The target is a staphylococcal helix-turn-helix (HTH) domain protein that binds the mecA promoter region, and the binder is a nanobody.

Target sequence: MDRQSFTDLIQTKFKMVRIEAGYTQDTMAQTIGLSKKTLVQIEKERVLPNWTTCISICALFRDSEVLNSTFGCDPLEIVSNNFKKSLCISKPCTNK

Starting nanobody: EVQLVESGGGLVQPGGSLRLSCAASGSISSIINMAWYRQAPGKGRELVAGILYNGEEVYADSVKGRFTISRDNAKNTLYLQMNSLRPEDTAVYYCAFFENGYGIFRPRVYWGQGTLVTVSS

The site is mostly helical. The nanobody's CDR1 and CDR2 loops cover the target's Lys15 to Thr24, CDR3 reaches target Glu20, Leu60 and Asp63, and the framework meets target Met16, Glu20, Glu65, Val66 and Ser69. Residues are numbered sequentially along each chain, not by an antibody scheme.

All structures and outcomes here come from computation, not measurement. Each variant is built on the best design so far and compared with it, and its substitutions carry forward only where stated.

Tyr53 in CDR2 rests against the target's Thr24. What does the larger ring of Y53W do?

Result: The variant is expected to be a weaker binder. No reliable pose emerges, so it is only a guess that tryptophan fits this spot poorly.

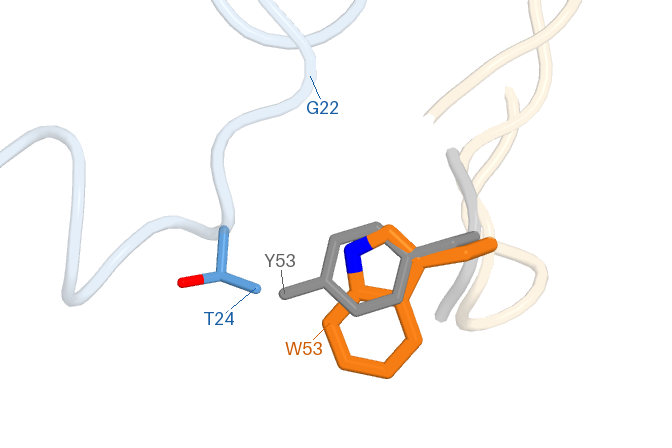
Y53W beside target Gly22 and Thr24, with the old side chain gray, the new one orange and target residues blue. Only one of the repeated predictions is pictured each time, with dashes for its possible hydrogen bonds; only those that persist from model to model count as bonds in the text.

Gly103 in CDR3 only grazes the target's Tyr23. What happens when G103E gives it an acidic side chain?

Result: The modelled interface deteriorates sharply, and the binder cannot be placed with confidence. The loop may need glycine's flexibility or small size.

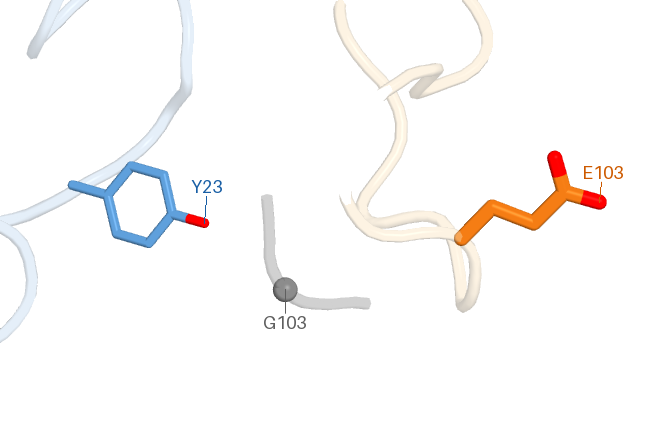
G103E near target Tyr23, with the variant laid onto the earlier design's pose.

Arg106 in CDR3 lies against the target's Asp63. How does an aromatic replacement, R106Y, fare?

Result: It is predicted to be very damaging, leaving no dependable pose. Removing a positive charge beside the aspartate is a plausible cause.

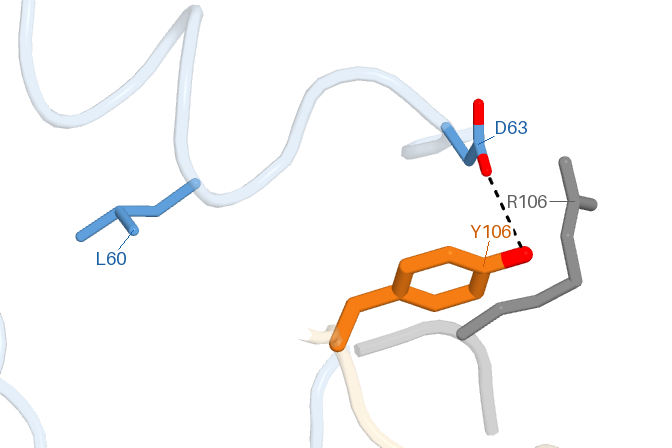
R106Y with target Leu60 and Asp63.

In CDR2, Ile51 brushes the target's Ile19, while Val58 packs against target Lys15, Met16 and Ile19. What follows from I51M/V58D?

Result: The pair is predicted to weaken binding. Met51 remains marginal, and Asp58 keeps target Lys15 and Met16 but loses Ile19. The binder's Leu52 also leaves target Thr24, and its Arg106 leaves Asp63. A carboxylate probably suits this greasy patch poorly, though methionine may share the blame.

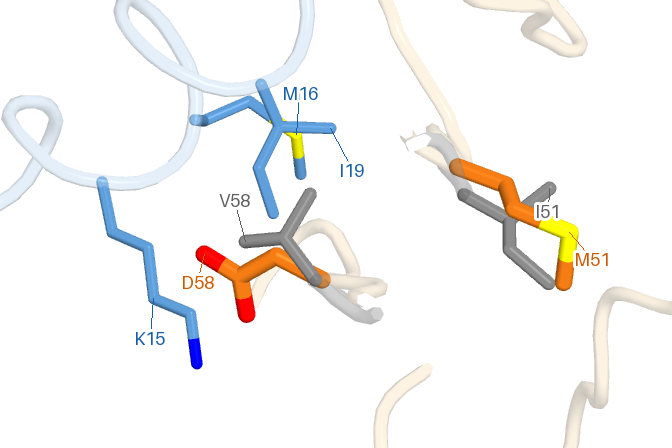
I51M/V58D with target Lys15, Met16 and Ile19.

Glu56 in CDR2 forms a salt bridge with the target's Arg18 and lies along its Ile19. What comes of E56D, the same charge on a shorter side chain?

Result: The variant is predicted to bind much more weakly, and its placement is uncertain. Aspartate may be too short to reach the arginine while covering the isoleucine.

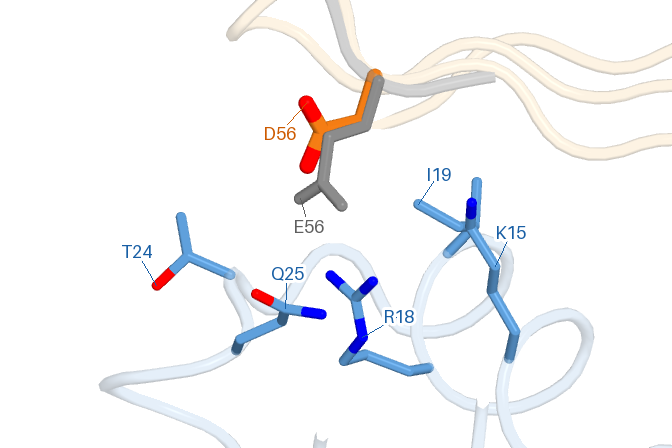
E56D, laid onto the earlier design's pose, with target Lys15, Arg18, Ile19, Thr24 and Gln25.

The backbone of Glu57 in CDR2 hydrogen-bonds to the target's Lys15, and Ile104 in CDR3 leans on target Leu60. What is the effect of E57T/I104P?

Result: The modelled interface improves, and both substitutions are kept. Thr57 only skims target Lys15, while Pro104 maintains the contact with Leu60. These contacts do not explain the gain. Proline might stiffen the loop, but neither substitution can be credited alone.

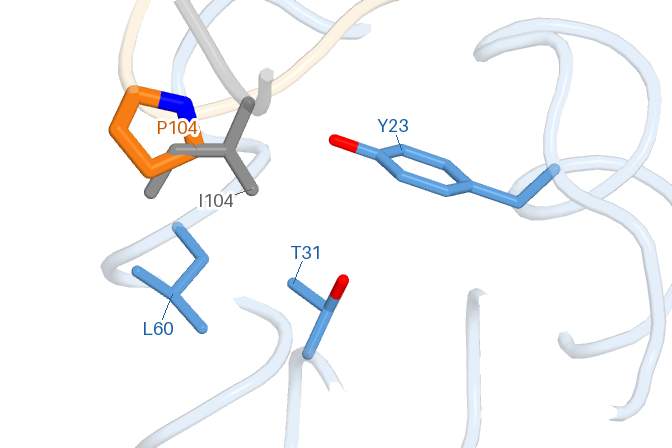
I104P with target Tyr23, Thr31 and Leu60.

The binder's Glu56 pairs with target Arg18 and touches Ile19. What if E56R reverses its charge?

Result: This is predicted to weaken binding severely, and no convincing pose is found. Arginine would face the target's positive Arg18 and Lys15. Together with E56D, this suggests that both charge and reach matter.

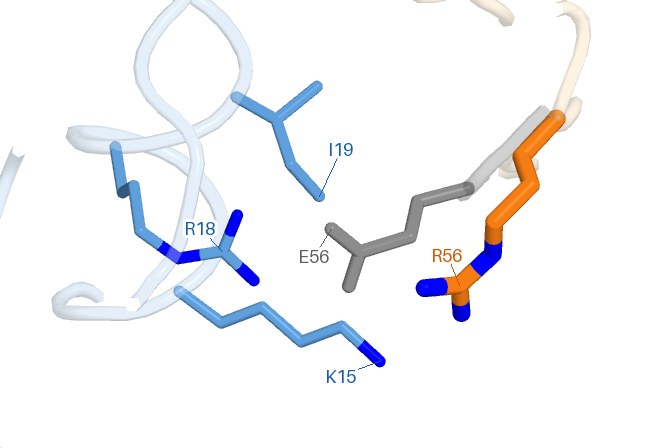
E56R with target Lys15, Arg18 and Ile19.

Phe98 in CDR3 sits against the target's Glu20. How does F98R change things?

Result: The variant is expected to be a stronger binder and becomes the best design so far. Arg98 packs against target Glu20 and Ala21 and hydrogen-bonds to the Glu20 backbone. The binder's Leu52 gains target Tyr23, although its Asn33 and Arg45 lose hydrogen bonds to Glu20 and Ser69, respectively. A positive hydrogen-bond donor likely suits the acidic neighbour better than a nonpolar ring.

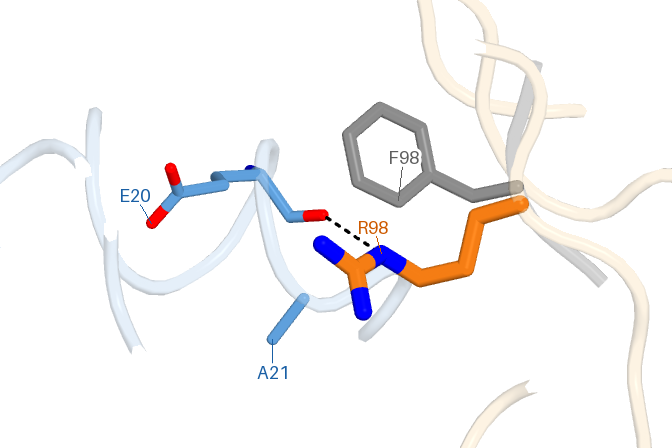
F98R with target Glu20 and Ala21.

Pro107 in CDR3 has no lasting contact with the target. What does P107T do?

Result: It is predicted to be tolerated, without benefit. Threonine also stays clear of the target, which probably explains the indifference.

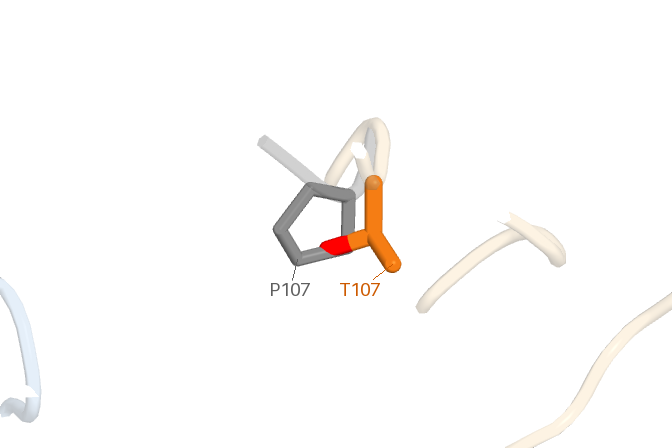
P107T, with no target residue close enough to draw.

Ile51 in CDR2 makes only glancing contact with target Ile19. What happens with the bulkier I51F?

Result: A much weaker binder is expected, with no trustworthy pose. So slight a contact does not account for this; the ring may disturb the nanobody's own packing beneath CDR2.

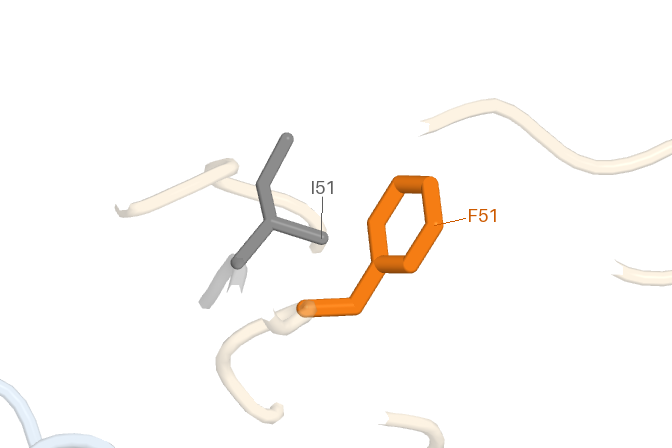
I51F, with no target residue near enough to be shown.

Leu52 in CDR2 covers the target's Gly22, Tyr23 and Thr24. How does the small, polar L52S compare?

Result: The modelled interface deteriorates greatly. Ser52 merely brushes target Ile19, and the pose shifts. The binder's Asn33 settles against target Ile19 and Gly22, while its Arg45 gains packing on Glu65 and its Trp111 loses it. Leucine's bulk seems to help seat the binder on this target loop.

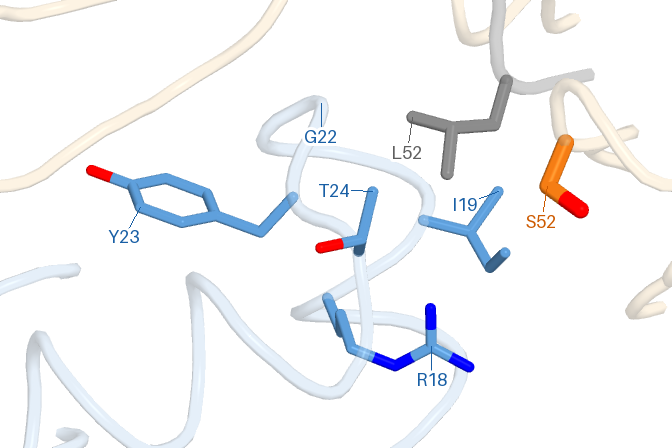
L52S with target Arg18, Ile19, Gly22, Tyr23 and Thr24.

Asn33 in CDR1 hydrogen-bonds to the backbone of target Ile19 and touches Glu20. The binder's Glu56 still meets target Arg18 and Ile19, close to the like charge of Glu43. What does N33E/E56D bring?

Result: The combination is predicted to be highly damaging, and the pose is unresolved. Glu33 could repel target Glu20, but E56D was already very costly alone, so the part played by N33E is unknown.

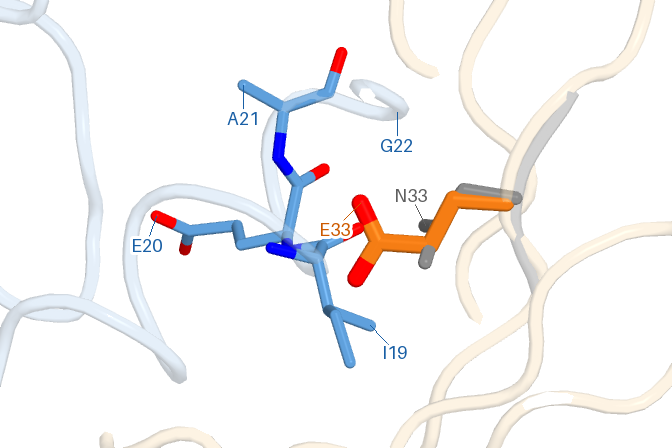
N33E, laid onto the earlier design's pose, with target Ile19, Glu20, Ala21 and Gly22.

The binder's Asn33 sits at that same Ile19 backbone, beside target Glu20. What about shortening it with N33S?

Result: This is predicted to strengthen binding, and Ser33 is carried forward. It hydrogen-bonds to the backbone of target Glu20, and the binder's Arg45 regains its backbone hydrogen bond with target Ser69. A compact hydroxyl may let the surfaces settle together more comfortably.

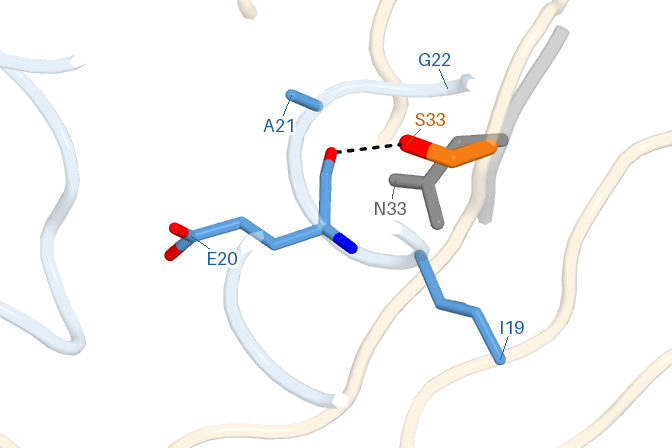
N33S with target Ile19, Glu20, Ala21 and Gly22.

Ile32 in CDR1 touches target Gly22, and Leu52 in CDR2 spans target Gly22 to Thr24. What is the outcome of I32V/L52I?

Result: Predicted binding is essentially unchanged. Val32 keeps target Gly22, and Ile52 trades Tyr23 for Ile19. The binder's Ser33 gains a hydrogen bond to the target's Ile19 backbone, while its Glu56 loses a salt bridge it had acquired with Lys15. Similar hydrophobic side chains appear to do much the same job.

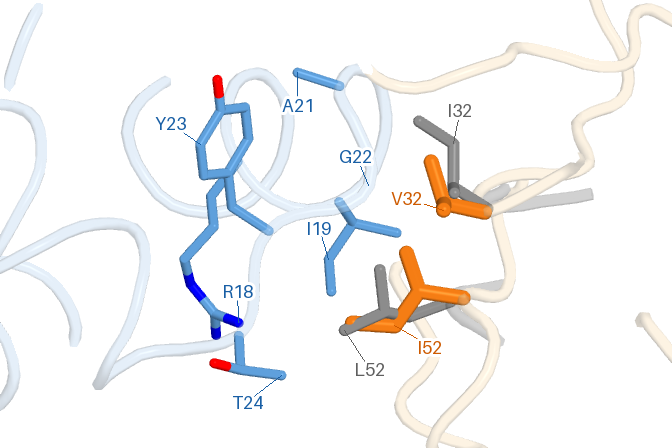
I32V/L52I with target Arg18, Ile19, Ala21, Gly22, Tyr23 and Thr24.

Pro104 in CDR3 now only skims the target's Tyr23. What does P104F make of this position?

Result: The substitution is predicted to be tolerated, with no real gain. Phe104 finds no consistent partner on the target, and proline's rigidity appears dispensable.

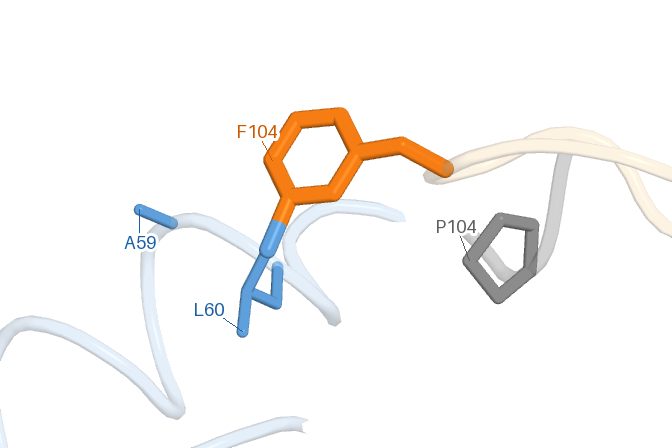
P104F with target Ala59 and Leu60, the old binder laid onto the new pose.

The binder's Leu52 lies over target Gly22 to Thr24, and its Arg106 now forms a salt bridge with target Asp63. How does L52Q/R106Y fare?

Result: The variant is predicted to bind more weakly. Gln52 packs against target Ile19 and Gly22 and hydrogen-bonds to the Tyr23 backbone, but Tyr106 makes no stable contact. The lost salt bridge is the likelier cause, given R106Y alone, though glutamine's effect is not isolated.

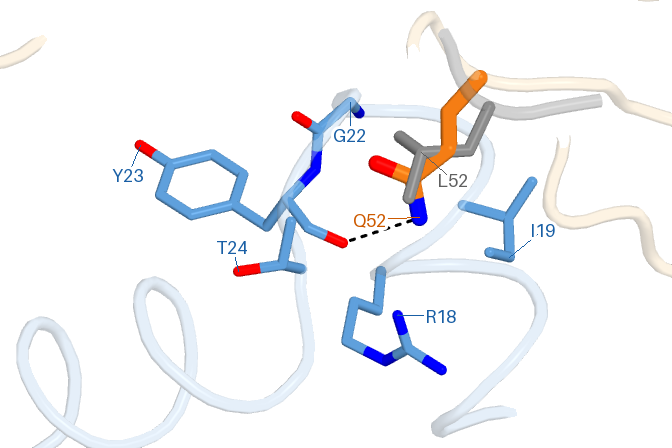
L52Q with target Arg18, Ile19, Gly22, Tyr23 and Thr24.

Ser33 in CDR1 hydrogen-bonds to the backbone of target Glu20, and Phe105 in CDR3 nestles against target Thr31 and Leu60. What happens when S33I/F105W enlarges both?

Result: The pair is predicted to weaken binding greatly. Ile33 touches target Ile19 and Glu20 but cannot supply the side-chain hydrogen bond, and Trp105 has no steady contact. The binder's Leu52 swaps target Tyr23 for Ile19, its Arg45 loses Ser69, and its Glu56 loses the bridge to Lys15. Either substitution, or both, could be responsible.

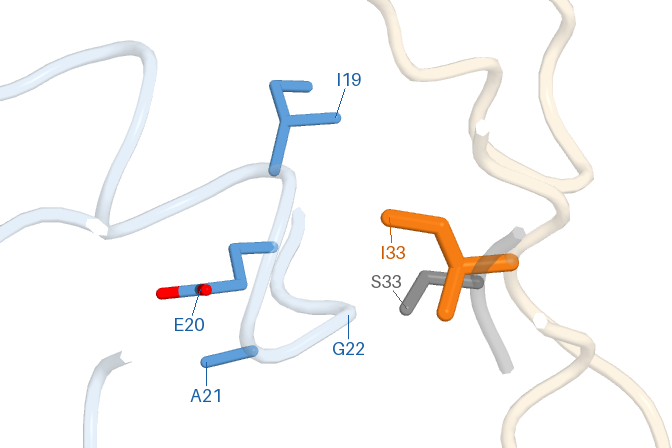
S33I with target Ile19, Glu20, Ala21 and Gly22.

The best design overall carries N33S/E57T/F98R/I104P. It is predicted to bind much more tightly than the starting nanobody, with a confidently modelled interface.

Final nanobody: EVQLVESGGGLVQPGGSLRLSCAASGSISSIISMAWYRQAPGKGRELVAGILYNGETVYADSVKGRFTISRDNAKNTLYLQMNSLRPEDTAVYYCAFRENGYGPFRPRVYWGQGTLVTVSS

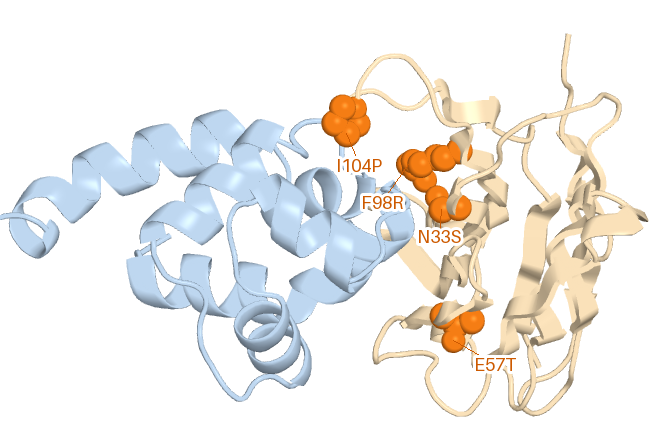
The final complex, with the target pale blue, the binder pale orange and side chains that differ from the start as orange spheres.

The predictions favor a binder that answers this target's charges. That means glutamate at position 56 for target Lys15 and Arg18, arginine at 98 for Glu20, with which it ends up forming a salt bridge, and arginine at 106 for Asp63. At position 33 they favor a small hydrogen-bond donor facing the target's Glu20 backbone.

Between these polar contacts, the models favor snug packing: leucine or isoleucine at 52 and tyrosine at 53 on the target's Gly22 to Thr24 loop. Less directly, they support valine at 58 against target Met16 and Ile19, and phenylalanine at 105 against Thr31 and Leu60. The framework's Tyr37, Arg45, Leu47 and Trp111 also sit in the interface but were never varied, while positions 104 and 107 appear permissive.

The predictions argue against shortening or reversing the charge of the binder's Glu56, putting tyrosine at 106, or shrinking Leu52 to serine. They also disfavor larger rings at 51 and 53 and glutamate at 103, a reminder that even a residue with little target contact can matter.